A proline at the start of a helix offers its nonpolar ring in the middle of this site on bacterial L-rhamnose mutarotase. The binder is a nanobody. Its structures and binding outcomes are all computed, and none has been checked by experiment.

Target sequence: METIALRMNLHPGQAAEYKRRHDEIWPELAYVLKQAGVSDYSIFLDEETHHLFAVLKRSENHGMDDIPENEVVRRWWDFMADIMETNADNSPVEIPLTKVFHLP

Starting nanobody: QVQLVESGGGMVQPGGSLRLSCAASGFTFSEHYMSWVRRAPGKGPEWVSTIDQDGSRINYADSVKGRFTISRDNAKNTLYLQMNSLKPEDTALYYCAAFTGEDKEFHWGQGTQVTVSS

The proline is target P27, ringed by binder Y33, T50, F99 and F106, while the binder's framework reaches target Y31, V72 and R75. All mutations are in the binder, and each candidate is compared with the current lead, initially the starting nanobody.

Is predicted binding better after R57→K and F99→K, or not? It is far worse. In CDR3, F99 lies against target I25, P27 and A30, while R57 in CDR2 only grazes target W26. The candidate has no reliable placement. Putting a charge on a nonpolar patch is the likelier cause, though the pairing prevents a firm assignment.

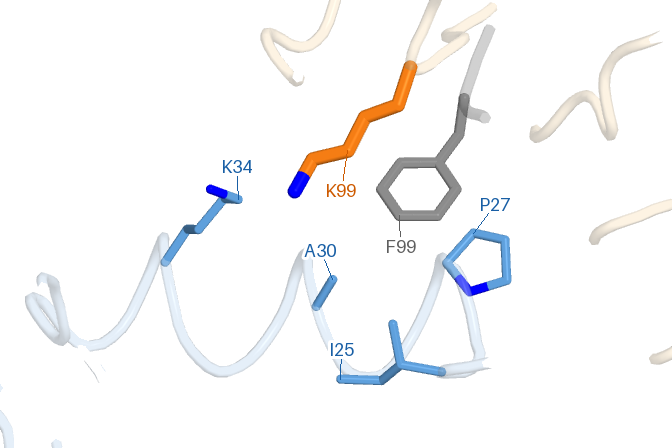
F99→K beside target I25, P27 and A30, with the old side chain gray, the new one orange and target residues blue. Dashes in these pictures mark polar contacts in a single prediction; the text counts only contacts that most of the models share.

How do K104→M and F106→V change binding? They are predicted to erode it severely. In CDR3, K104 rests on target I25, and F106 spans target P27, A30, Y31 and K34. No dependable complex emerges, possibly because valine is too short to cover that stretch of helix.

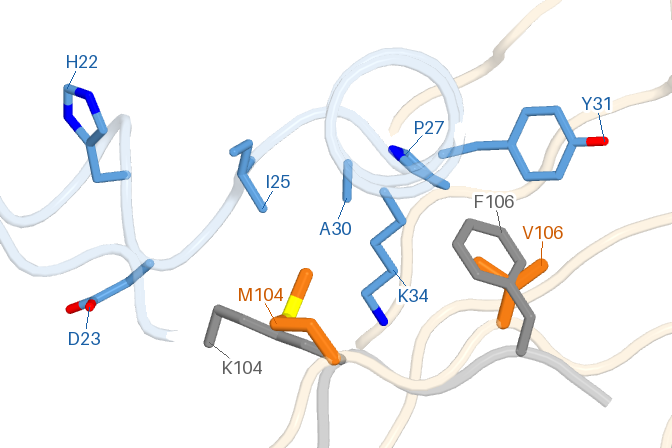
F106→V and K104→M near target I25, P27, Y31 and K34.

Does F106→Q compromise recognition of the target? Yes, modelled recognition is badly compromised. A flexible polar amide replaces the ring lying along the target helix, and the binder finds no convincing position. This lone mutation suggests that the spot needs a broad hydrophobic surface.

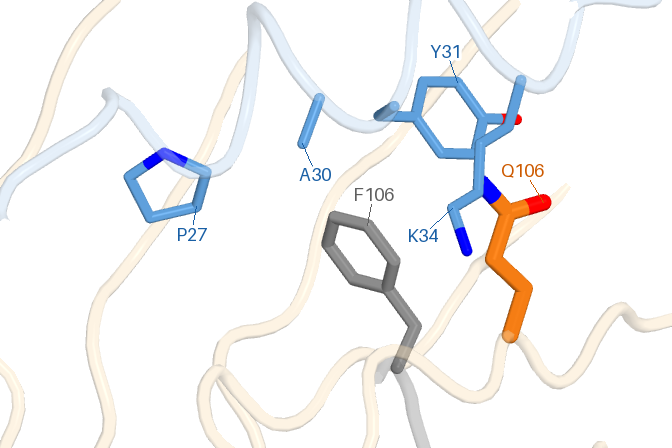
F106→Q against target P27, A30, Y31 and K34.

How do Q53→P and R57→K alter the interaction? The computed interaction is greatly diminished. Q53 has no steady target contact and R57 merely brushes target W26, so contacts do not explain why the pose becomes uncertain. Proline may distort the CDR2 backbone, but neither mutation is tested alone.

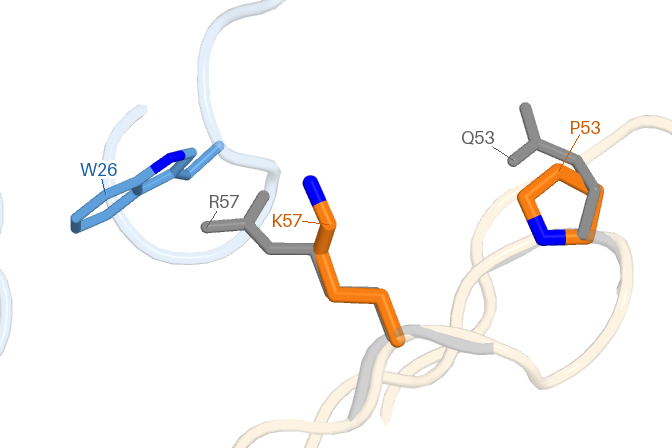
R57→K and Q53→P with target W26.

Should we expect F99→Y and F106→Y to leave binding intact, or change it? Expect a large change for the worse. Both original rings meet target P27 and A30, and adding a hydroxyl to each leaves no credible pose. Burying a hydroxyl without a hydrogen-bond partner is costly, which may be the difficulty here.

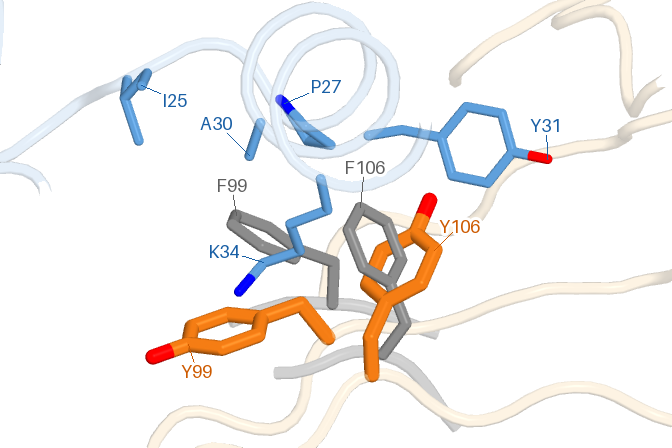
F106→Y and F99→Y near target I25, P27, A30 and Y31.

Is binding lost with Y33→I? Yes, predicted binding declines steeply. This CDR1 tyrosine sits against target P27, whereas the isoleucine candidate cannot be placed reliably. Aromatic faces pair well with proline rings, and a branched side chain is probably a poor substitute.

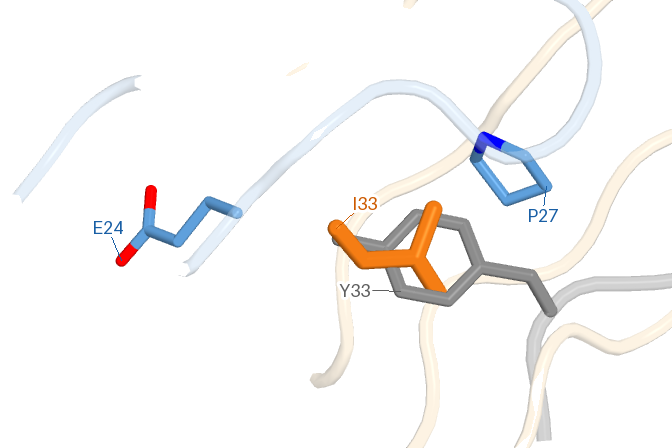
Y33→I beside target E24 and P27.

Is binding better after F99→M and K104→E? No, the prediction is far worse. Both original residues touch target I25, and the candidate has no settled pose. Methionine lacks the flat ring, and glutamate could be repelled by the nearby target D23 and E24. Either might be responsible.

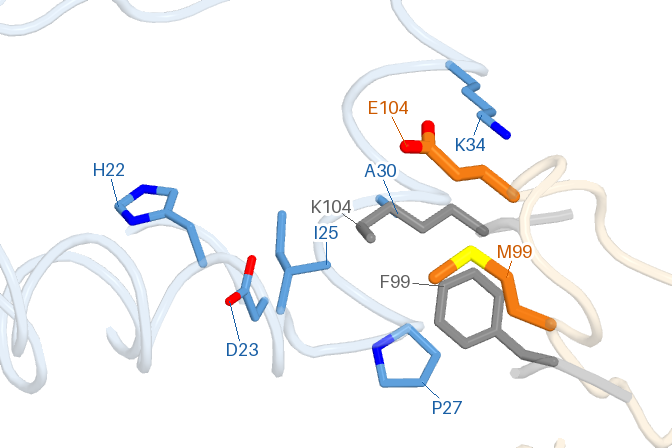
F99→M and K104→E near target D23, I25 and P27.

What do K104→N and F106→I do to binding? They sharply erode it in the model. Asparagine offers target I25 less hydrocarbon than lysine does, and isoleucine offers the helix less surface than phenylalanine. Reduced packing may explain why no trustworthy complex forms.

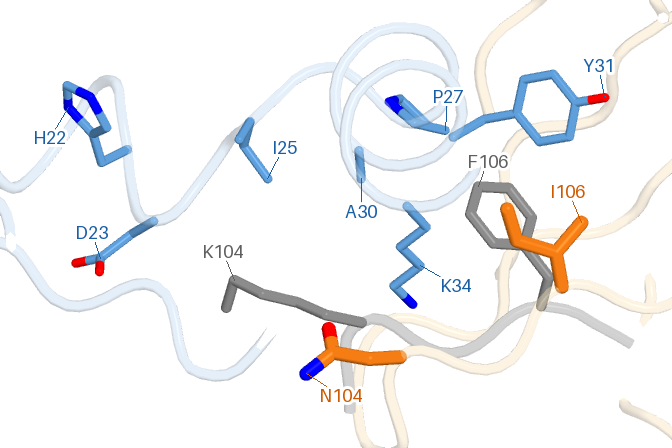
F106→I and K104→N near target I25, P27, Y31 and K34.

Do Y33→K and F106→H compromise recognition? Yes, predicted recognition suffers greatly. Two rings that flank target P27 give way to a charged chain and a smaller, polar ring, and the placement becomes uncertain. The proline plausibly loses too much nonpolar cover.

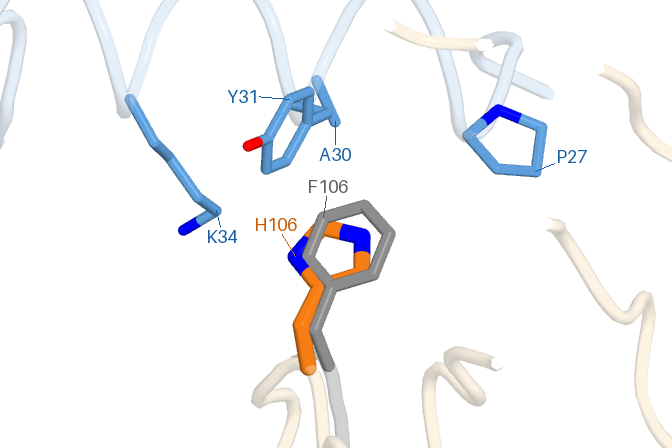
F106→H against target P27, A30, Y31 and K34.

How is the interaction altered by F99→I and G101→K? It is much diminished in the prediction. G101 makes no steady contact, while F99 covers target I25, P27 and A30. With no reliable new pose, loss of the ring cannot be separated from the addition of a long, charged side chain to CDR3.

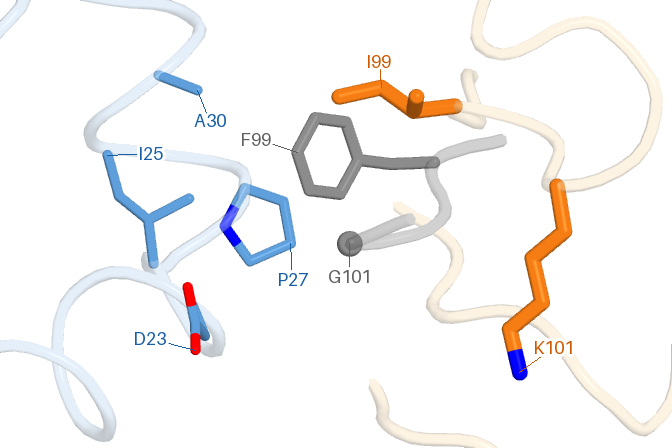
F99→I and G101→K near target D23, I25, P27 and A30.

Would G101→N leave binding intact, or change it? It is expected to change it for the better. Where glycine has no lasting contact, asparagine lies against target D23 and E24. A short, neutral, polar side chain seems to suit this acidic loop, extending the interface while the aromatic residues stay in place. This candidate becomes the current lead.

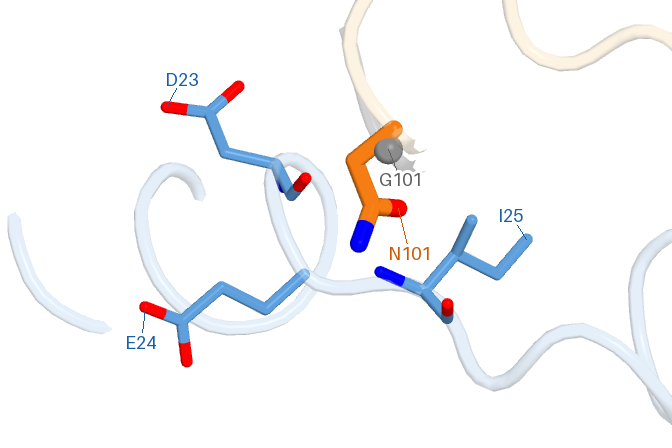
G101→N beside target D23, E24 and I25.

Is binding lost with H32→F and Y33→H? No, there is a predicted gain. H33 keeps the contact with target P27, consistent with a preference for a flat ring, and position 32 has no steady contact before or after. Elsewhere, binder N59 gains a hydrogen bond to target R75, and binder P45 leaves target Y31. The binder may sit a little differently, but neither mutation can take sole credit. Both join N101 in the current lead.

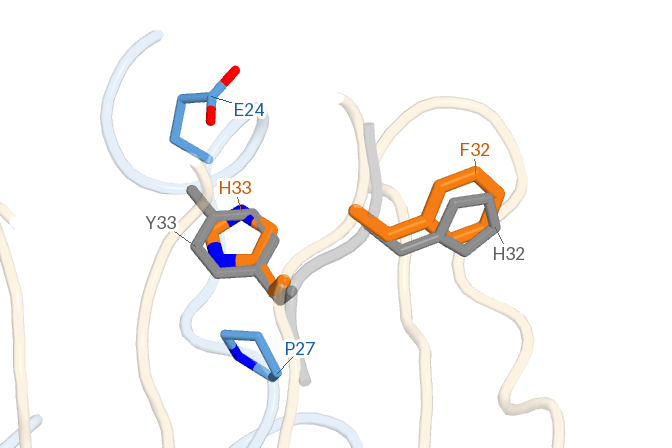
Y33→H and H32→F with target E24 and P27.

Is binding better after E105→L, or not? It is predicted to be far worse. E105 in CDR3 only skims target K34, so direct contacts hardly explain the lack of a dependable pose with leucine. The acid might support the loop's shape or attract that lysine from a distance.

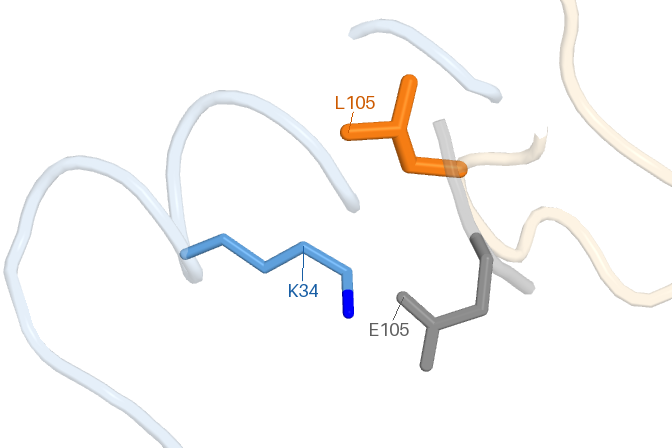
E105→L beside target K34.

How does F99→W change binding? It heavily erodes computed binding. In the current lead, F99 fits against target P27 and A30, but the tryptophan candidate has no convincing placement. The double ring is probably too bulky for this space.

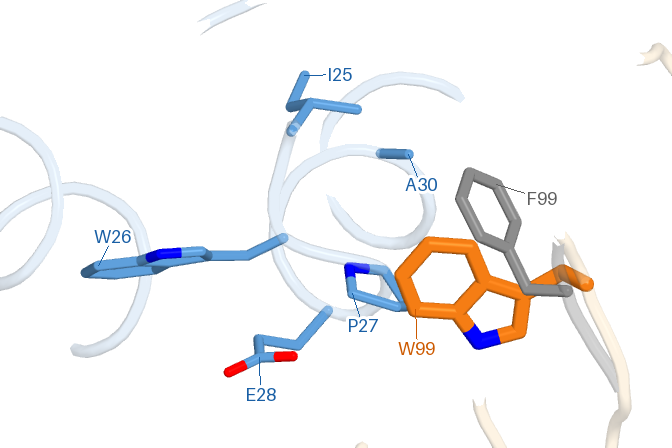
F99→W near target I25, P27 and A30.

Do N101→D and F106→I compromise recognition? Yes, modelled recognition is poorer. In the current lead, N101 touches target E24 and hydrogen-bonds to the backbone of target I25. Aspartate, negative and lacking the amide's donor group, leaves that acidic loop and only grazes target A30 and K34. I106 keeps target Y31 and K34 and adds Q35, but gives up P27 and A30. Binder T50 also loses its hydrogen bond to target E28. New packing, such as binder F99 on target Y31, apparently fails to compensate.

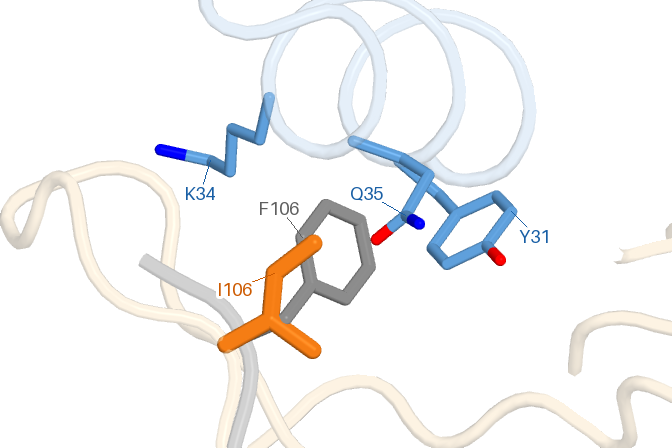
F106→I against target Y31, K34 and Q35.

How do T50→K and K104→Q alter the interaction? It is predicted to be greatly diminished. T50 in CDR2 nestles against target P27 and E28 and hydrogen-bonds to the latter. K104 touches target I25 and makes a backbone hydrogen bond with target K34. No reliable pose remains. Although lysine complements the glutamate's charge, it may be too long for position 50, and the second mutation may contribute.

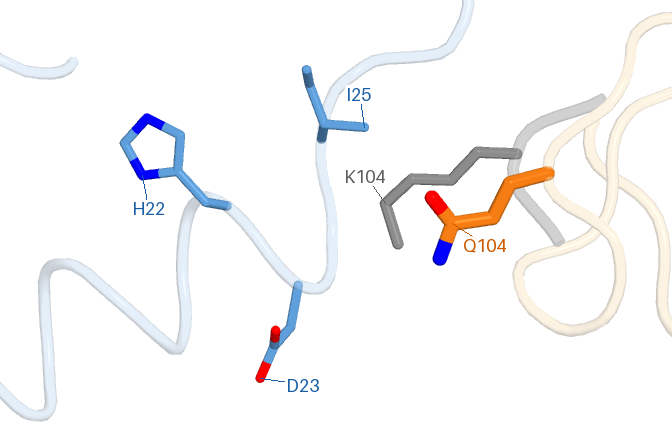
K104→Q near target H22, D23 and I25.

Should we expect T50→V to leave binding intact? No, expect it to become much worse. Valine is about threonine's size and still touches target P27, but the packing and hydrogen bond with target E28 disappear. So does the backbone bond between binder K104 and target K34. Since the swap only replaces a hydroxyl with a methyl, that hydroxyl appears to be an anchor.

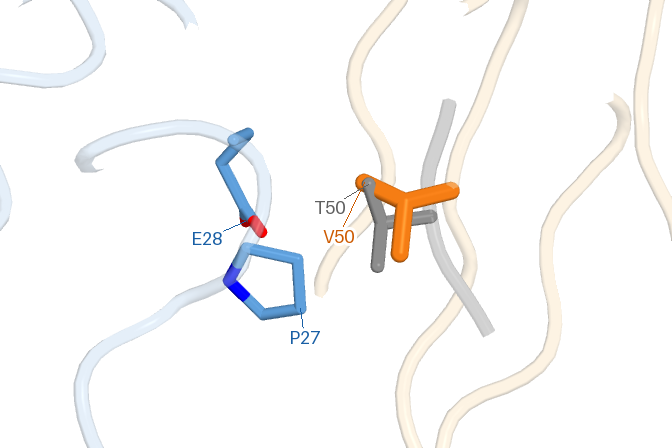
T50→V beside target P27 and E28.

Is binding lost with F106→Y? Yes, computed binding falls sharply. The binder adopts a different pose, with Y106 on target W26 and P27 and away from A30, Y31 and K34. The original arrangement seems unable to accommodate even one added hydroxyl.

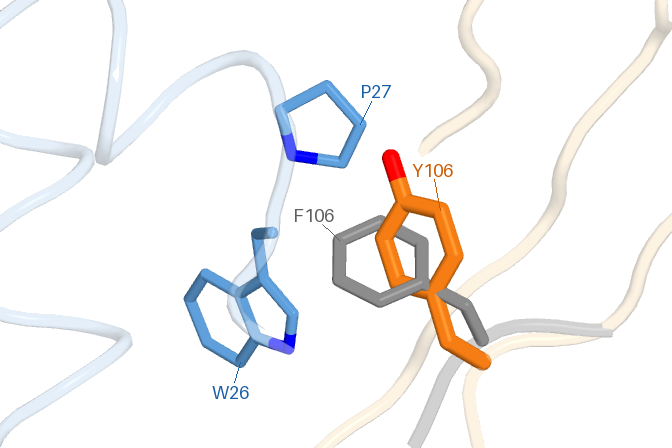
F106→Y beside target W26 and P27.

The best design overall carries H32→F, Y33→H and G101→N. Its interface is confidently modelled, and its predicted binding is far better than that of the start.

Final sequence: QVQLVESGGGMVQPGGSLRLSCAASGFTFSEFHMSWVRRAPGKGPEWVSTIDQDGSRINYADSVKGRFTISRDNAKNTLYLQMNSLKPEDTALYYCAAFTNEDKEFHWGQGTQVTVSS

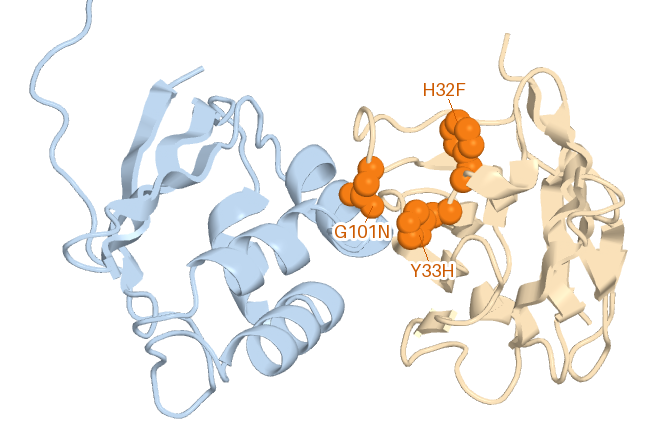
The whole final complex, with the target pale blue, the binder pale orange and side chains that differ from the start as orange spheres.

The predictions favor a binder that surrounds target P27 and the adjoining helix with well-fitted rings: phenylalanine at binder positions 99 and 106, and histidine or tyrosine at 33, with H33 plus F32 the preferred combination. Beside this core they favor small, neutral hydrogen-bonding residues, T50 for target E28 and N101 for the target loop at E24 and I25. Binder V37, W47 and W108 cover target Y31, and binder N59, Y60 and D62 engage target R75, though no candidate tests these positions.

The predictions disfavor shrinking, enlarging or adding polarity to either CDR3 phenylalanine, removing the ring at 33 or the hydroxyl at 50, and putting leucine at 105. Binder R57 and K104 change only alongside other residues, so keeping them is a cautious choice whose separate value remains unknown.